# Tuning a nanobody against ribosome-binding factor A

The starting nanobody covers a patch of beta sheet and the edge of a neighbouring helix on ribosome-binding factor A from Bacillota. This surface mixes exposed hydrophobic side chains with charged ones. All structures and binding effects here are computed from modelled interfaces, and none is measured.

Target sequence: MKKVRTDRISEEIKRELAQIVPGRIKDPRVTGLVSITAVEVTNDLSYAKVYVTRYGNQTQEEKDSLLKGLEKASGFIRGELGKNIKIRHVPQLLFTLDTSLEYGAKIDSLINKVKEPKDESNNGHSEDN

Starting nanobody: QVQLVESGGGLVQAGGSLRLSCAASGIDGPLDVMGWYRQAPGKERELVAGIEVIFGRTYYADSVKGRFTISRDNAKNTVYLQMNSLKPEDTAVYYCAASLFSRADKIYWGQGTQVTVSS

A model of the two together, with the target as the first chain:
């Protein structure tokens, strides 16, 4: 059962990353209360998608900085995983923000108080930001 | 800096087919999602189809399911949208879109290619 095996490996990786990421990364961009909320692996175990969050409100620049720091540290993180998980190939790590927790808090604020802003742009370019 | 260049648009009769291409360049990290949006005059831009570059999951708007197919050529950093059984309501400017893992909240857009389906 290919799905059951990848689910088990995903959970193992998640548990190990939860020990490594908050406490062992020295990159100054990886700071604060960082949590691993989910891990998905490809069927061939070549890649692991790692969903992260950091508590608190953050600017887009701070979010990008966190992801870049994690990407830079990915070789170190994979080395630590290889020490603790018995798999033949440690997957490449792809870090992404889990916006579900942040989105939930923002939805409550937005739904209760936000009106549609007046459309200040007759160009289609403002959506790129 | 990421650049997306669309091609393959044009004029086609209802029931016909077109294949759109989007080539990505200037990529400085792994691609997360690529896809196609469209915007008809006087309407909001809408998602048509998307593909997770590495995980392979695809997404389609209900209005195009069964008629449109998204695919990717990893060697060329290119995505394709095969559009079959075209209808006049498919007439729009089609925009390629992409996101990177390192900038997941940022969407990069192409300049768009016109698709016109005559009745």
């Amino acid at each position: 059962m290919k799905k059951v095996r990848t689910d088990r490996i995903s959970e193992e990786i998640k548990r190990e990353l939860a020990q490594i990421v908050p406490g062992r990364i020295k990159d100054p961009r990886v700071t604060g209360l960082v949590s691993i909320t989910a891990v998905e692996v490809t069927n061939d175990l070549s890649y692991a998608k790692v969903y992260v969050t950091r508590y608190g409100n953050q600017t887009q620049e701070e979010k990008d900085s966190l992801l870049k720091g994690l990407e830079k540290a990915s070789g170190f993180i994979r080395g630590e995983l290889g020490k603790n998980i018995k798999i033949r190939h440690v997957p490449q790590l792809l870090f992404t923000l889990d916006t579900s927790l942040e989105y939930g808090a923002k939805i409550d604020s937005l739904i209760n108080k936000v009106k549609e802003p007046k459309d200040e742009s007759n160009n289609g370019h403002s959506e790129d930001n | 800096q990421v650049q997306l260049v669309e091609s393959g648009g044009g004029l086609v009769q209802a029931g016909g087919s077109l294949r759109l291409s989007c080539a990505a360049s200037g990529i400085d990290g792994p691609l997360d999602v690529m896809g196609w949006y469209r915007q008809a005059p006087g309407k909001e831009r809408e998602l048509v189809a998307g593909i997770e570059v590495i995980f392979g999951r695809t997404y389609y708007a209900d209005s195009v399911k069964g008629r449109f197919t998204i695919s990717r050529d990893n060697a060329k950093n290119t995505v394709y949208l095969q559009m079959n059984s075209l209808k006049p309501e498919d007439t729009a400017v089609y925009y390629c879109a992409a996101s990177l893992f390192s900038r997941a909240d940022k969407i990069y857009w192409g300049q768009g290619t016109q698709v016109t389906v005559s009745s």

Numbering runs sequentially along each chain rather than by an antibody scheme, and mutations are always in the binder. Initially, the binder's Pro30, Ile54 and Phe101 gather around target Leu94, while its Asp32, Phe55 and Phe101 meet target Lys49.

## Candidate 1

With aspartate 32 to proline and phenylalanine 101 to isoleucine, predicted recognition of the target is far poorer than at the start. Asp32 in CDR1 forms a salt bridge with target Lys49, and Phe101 in CDR3 lies against target Lys49, Leu94 and Thr96. The variant has no reliable docking position, perhaps because one patch loses both a charge partner and an aromatic cover. The starting design remains the current lead.

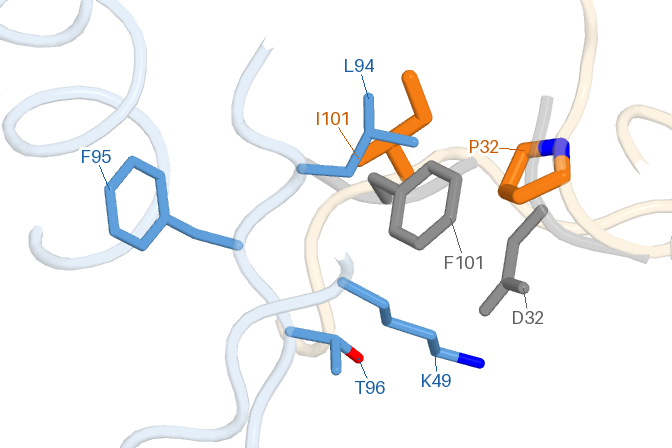
Mutations to Pro32 and Ile101 are laid onto the earlier pose, with old side chains gray, new ones orange, and target Lys49, Leu94, Phe95 and Thr96 blue. The close-ups each come from a single predicted structure, whose polar contacts are dashed; some don't hold up in repeat predictions, and the text doesn't count them.

## Candidate 2

For the variant with arginine 57 to lysine and phenylalanine 101 to tryptophan, predicted affinity falls relative to the current lead. Trp101 keeps the old ring's partners and adds target Phe95 and Lys106. However, the binder moves, Lys57 lacks arginine's salt bridge to target Glu40, and binder Asp32 separates from target Lys49. The extra packing apparently does not repay those losses.

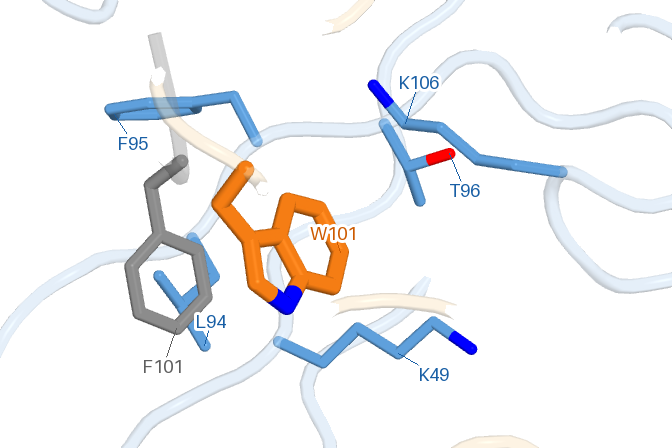
The mutation to Trp101 is shown with target Lys49, Leu94, Phe95, Thr96 and Lys106.

## Candidate 3

Introduced together, aspartate 32 to glycine, phenylalanine 55 to leucine, phenylalanine 101 to histidine and isoleucine 107 to threonine give a severely compromised computed affinity. In the current lead, Ile107 has no steady partner, but the other three all touch target Lys49. Disturbing that cluster may explain why no dependable complex emerges.

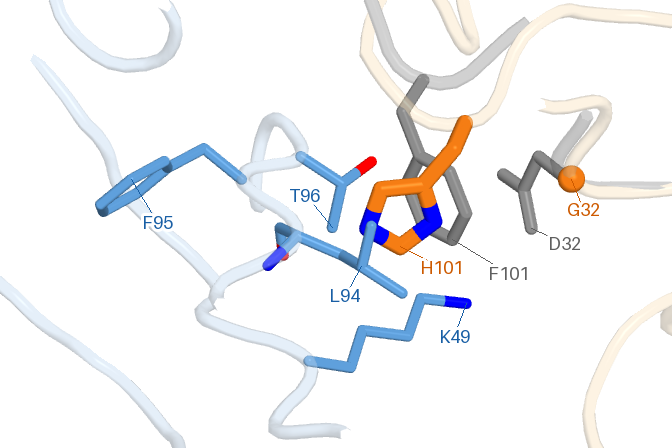
Mutations to Gly32 and His101 are overlaid on the earlier pose beside target Lys49, Leu94 and Thr96.

## Candidate 4

The binder is altered by tyrosine 59 to isoleucine, serine 102 to tyrosine, alanine 104 to leucine and lysine 106 to glutamate. Its modelled grip tightens, and this becomes the current lead.

Ser102 and Ala104 only graze the target helix. In the shifted complex, Tyr102 rests against target Leu67, Glu71, Leu94 and Phe95 and hydrogen bonds to the Phe95 backbone, while Leu104 meets target Lys63, Asp64, Leu67 and Leu97. Binder positions 59 and 106 make little contact before or after. Larger side chains filling the space between helix and sheet are the likely benefit, though no mutation is tested alone.

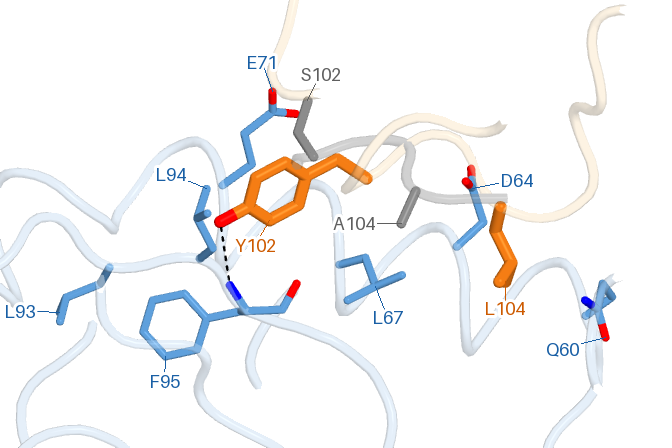
Mutations to Tyr102 and Leu104 are shown with target Asp64, Leu67, Glu71, Leu94 and Phe95.

## Candidate 5

Combining arginine 57 to isoleucine, serine 99 to tryptophan, phenylalanine 101 to tryptophan and tyrosine 102 to isoleucine appears highly detrimental to predicted binding. Isoleucine can reproduce neither Arg57's polar links to target Glu40 and Tyr51 nor Tyr102's hydrogen bond. Two tryptophans, one replacing a serine without steady contacts, may also crowd CDR3. No credible pose is available to separate these effects.

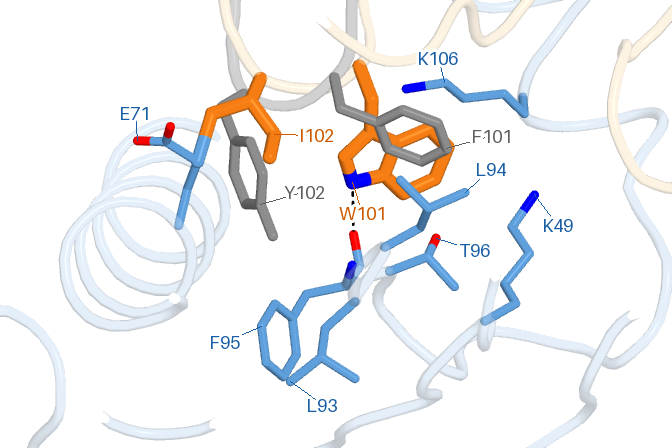
Mutations to Trp101 and Ile102 are shown with target Lys49, Glu71, Leu94 and Phe95.

## Candidate 6

In the variant with glutamate 52 to phenylalanine and threonine 58 to tyrosine, computed recognition is much poorer, and the binder's placement is uncertain. In the current lead's CDR2, Glu52 forms a salt bridge with target Lys49, whereas Thr58 has no regular partner. Losing the negative charge is a plausible cause.

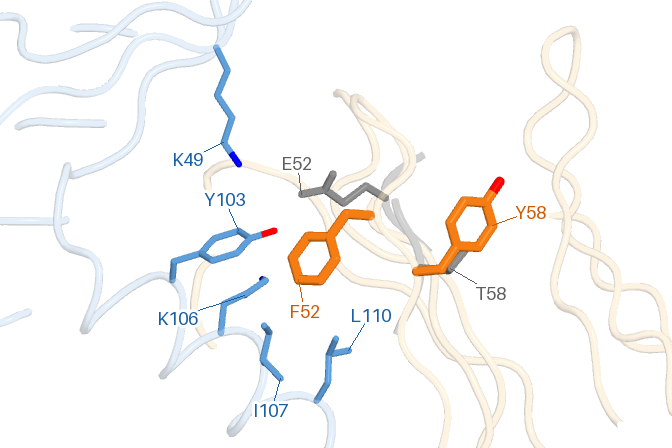
Mutations to Phe52 and Tyr58 are shown with target Lys49, Tyr103, Lys106 and Ile107.

## Candidate 7

With glutamate 52 to leucine and isoleucine 107 to valine, expected affinity falls steeply, and no convincing complex forms. Valine shortens a side chain that leans on target Lys113, and leucine removes the salt bridge to target Lys49. This second hydrophobic replacement of binder Glu52 strengthens the suspicion that its charge matters.

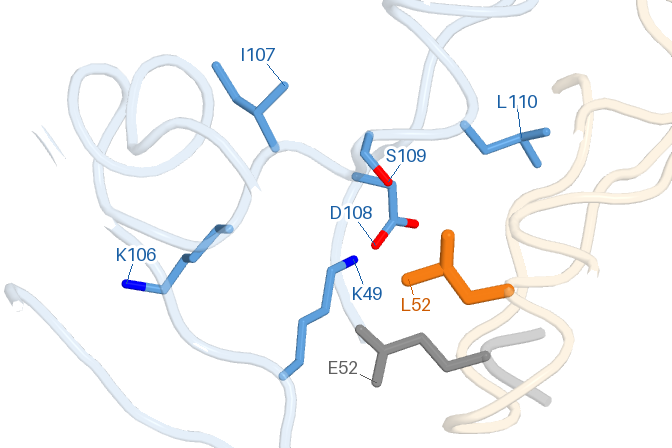
The mutation to Leu52 is shown with target Lys49 and Lys106 through Leu110.

## Candidate 8

Introducing valine 33 to methionine and phenylalanine 101 to asparagine leaves predicted affinity badly compromised, with no reliable pose. In the current lead, Val33 touches target Leu110, and Phe101 covers target Lys49 and Leu94. A small polar amide is probably a poor cover for a leucine and a lysine's hydrocarbon stem, although the longer methionine could also interfere.

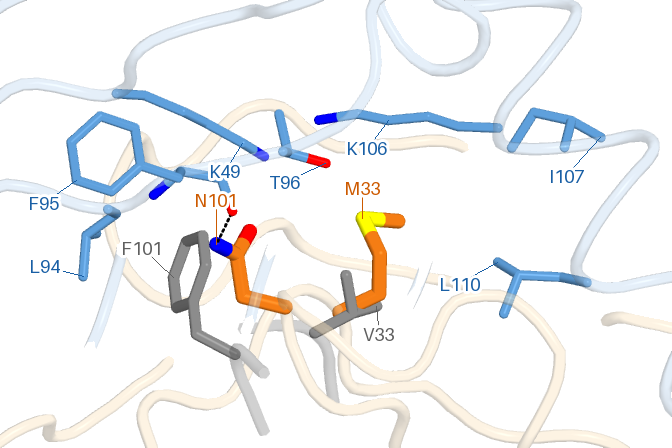
Mutations to Met33 and Asn101 are shown with target Lys49, Leu94 and Leu110.

## Candidate 9

The binder receives aspartate 28 to threonine and glycine 50 to aspartate. Its computed hold strengthens, and both mutations pass into the current lead. Position 28 makes no lasting contact in either form, and Asp50 merely brushes target Ala105 through Asp108, where glycine had no steady partner. As the pose adjusts, binder Tyr37 leaves target Val114 for target Ile107 and Asp108, hydrogen bonding to the latter's backbone. The mutated residues' own contacts do not explain the gain.

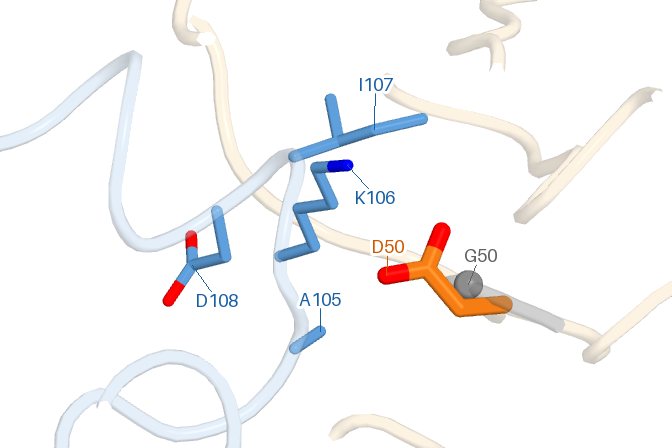
The mutation to Asp50 is shown with target Ala105, Lys106, Ile107 and Asp108.

## Candidate 10

Pairing serine 99 to threonine with aspartate 105 to leucine appears beneficial to modelled binding, and this becomes the current lead. Asp105 hydrogen bonds to target Gln60, touches target Leu110 and pairs with target Lys113. Leu105 instead lies along target Gln60, Glu61 and Asp64, an acidic stretch that plausibly suits a neutral side chain better. Thr99 gives up serine's contact with target Lys106, and the repositioned backbone of binder Leu104 gains a hydrogen bond to target Asp64. Either mutation could contribute.

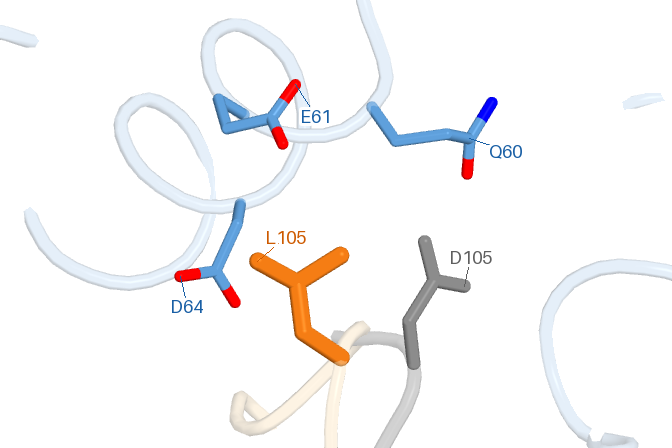
The mutation to Leu105 is shown with target Gln60, Glu61 and Asp64, with the old binder laid onto the new pose.

## Candidate 11

With leucine 104 to alanine and glutamate 106 to tyrosine, predicted recognition is far poorer. Leu104 nestles against target Lys63, Asp64, Leu97 and Val114, whereas alanine hardly reaches the surface. The binder shifts, and its Leu105 also loses target Asp64. Position 106 has little contact in either form, so lost leucine packing is the likelier cause.

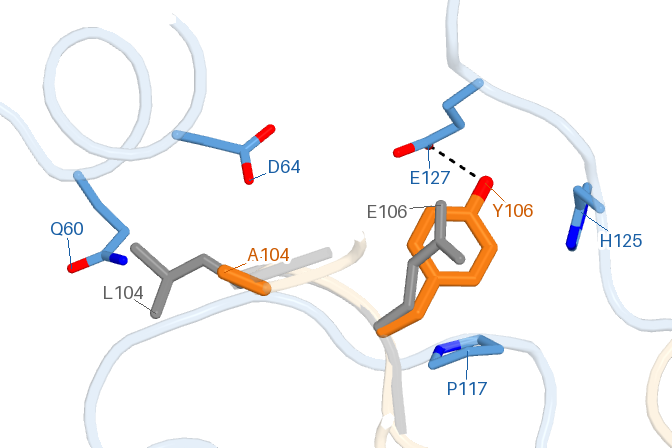
Mutations to Ala104 and Tyr106 are shown with target Gln60, Asp64 and Glu127, with the old binder overlaid on the new pose.

## Candidate 12

For arginine 57 to threonine with isoleucine 107 to leucine, computed affinity stays about level, and the current lead is retained. Thr57 loses the salt bridge to target Glu40 and the hydrogen bond to target Tyr51, but also removes a positive charge near target Lys49. Binder residue 107 trades target Lys115 and Pro117 for target Ile107 and Ile111, and in the altered pose binder Asp32 pairs with target Lys106. Gains and losses may cancel.

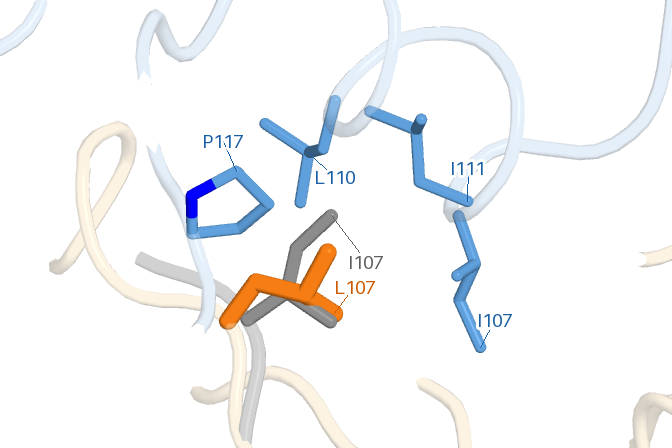
The mutation to Leu107 is shown with target Ile107, Leu110, Ile111 and Pro117, with the old binder placed on the new pose.

## Candidate 13

Introduced into the binder, tyrosine 102 to leucine and arginine 103 to lysine give a greatly reduced predicted affinity. Tyr102 spans helix and sheet, hydrogen bonding to the backbones of target Leu93 and Phe95, but Leu102 keeps only target Glu71. Arg103 rests on target Lys68 and pairs with target Glu71, while Lys103 holds neither. Reach and hydrogen bonding seem to matter here beyond hydrophobicity or charge alone.

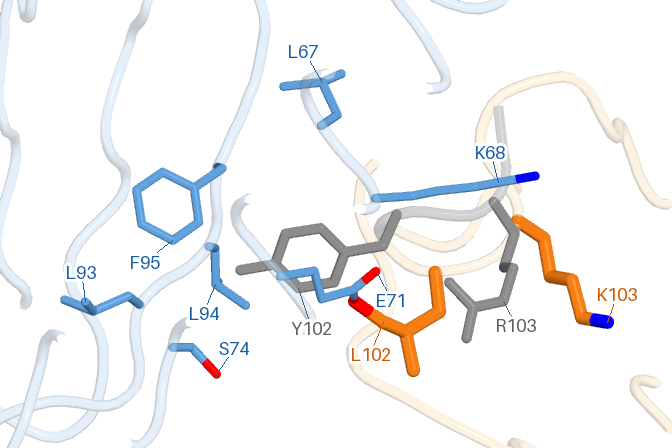
Mutations to Leu102 and Lys103 are shown with target Leu67, Lys68, Glu71, Leu93 and Phe95.

## Candidate 14

The binder is altered by glutamate 52 to threonine and phenylalanine 101 to serine. Its modelled grip loosens sharply, leaving no trustworthy pose. These short, neutral side chains probably replace neither the salt bridge to target Lys49 nor the ring covering target Lys49 and Leu94.

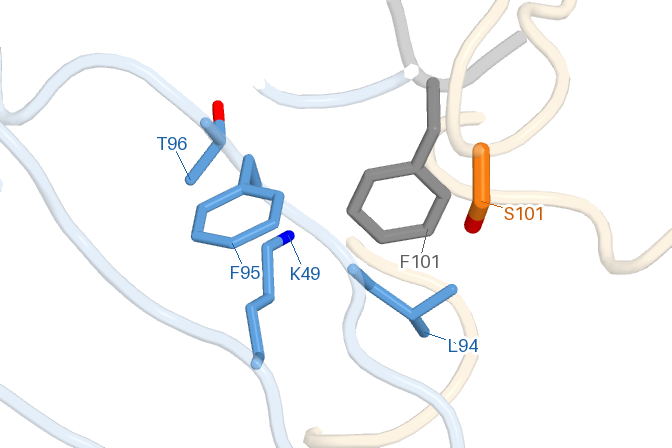
The mutation to Ser101 is shown with target Lys49, Leu94, Phe95 and Thr96.

## Candidate 15

Changing phenylalanine 55 to arginine and phenylalanine 101 to isoleucine appears very harmful to computed binding, and the binder cannot be placed with confidence. Phe55 normally lies across target Glu40, Thr42, Tyr47 and Lys49. Both rings flanking that lysine are now gone, and the incoming arginine may repel it.

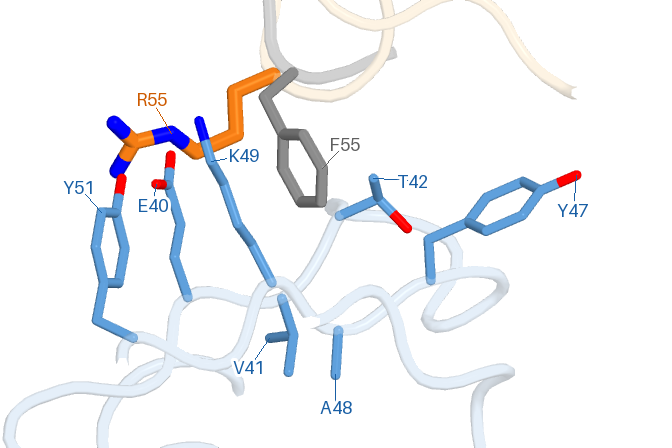
The mutation to Arg55 is laid onto the earlier pose beside target Glu40, Thr42, Tyr47 and Lys49.

## Candidate 16

In the variant with phenylalanine 101 to isoleucine and isoleucine 107 to alanine, predicted recognition is much poorer. Ile101 keeps target Leu94 but misses target Lys49, and Ala107 touches target Leu110 in place of Lys115 and Pro117. Binder Phe55 also slips off target Tyr47. Isoleucine seems unable to span what the ring covers, though the alanine may share responsibility.

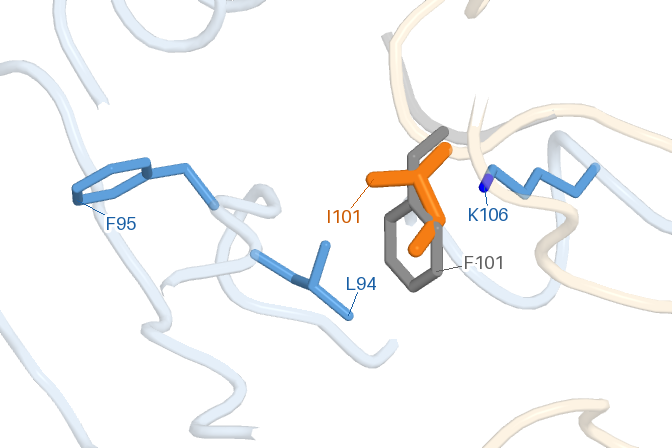
The mutation to Ile101 is shown with target Leu94, Phe95 and Lys106, with the old binder set onto the new pose.

## The resulting design

Candidate 10 is the best overall, with predicted binding far better than the start and a confidently modelled interface. It carries Thr28, Asp50, Ile59, Thr99, Tyr102, Leu104, Leu105 and Glu106, accumulated from candidates 4, 9 and 10.

Final nanobody: QVQLVESGGGLVQAGGSLRLSCAASGITGPLDVMGWYRQAPGKERELVADIEVIFGRTIYADSVKGRFTISRDNAKNTVYLQMNSLKPEDTAVYYCAATLFYRLLEIYWGQGTQVTVSS

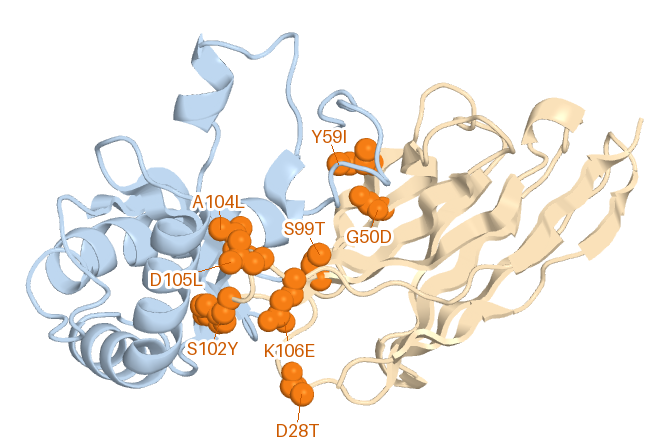
The whole final complex shows the target in pale blue and the binder in pale orange, with side chains that differ from the start as orange spheres.

## What this target wants from a binder

On the sheet, the predictions favor surrounding target Lys49 with an acid at binder position 52 and phenylalanines at 55 and 101, whose rings also cover target Tyr47 and Leu94. Toward the helix, they favor a substantial CDR3: Tyr102 to pack and hydrogen bond to the strand backbone, Arg103 to reach target Glu71, and leucines at 104 and 105 around target Asp64. Binder Arg57 looks more negotiable despite its salt bridge.

Because mutations always arrive in groups, these preferences are inferences. The predictions argue against removing the charge at binder position 52, shrinking 102 or 104, and replacing Phe101, since every candidate lacking that residue fares worse, even with another aromatic ring in its place.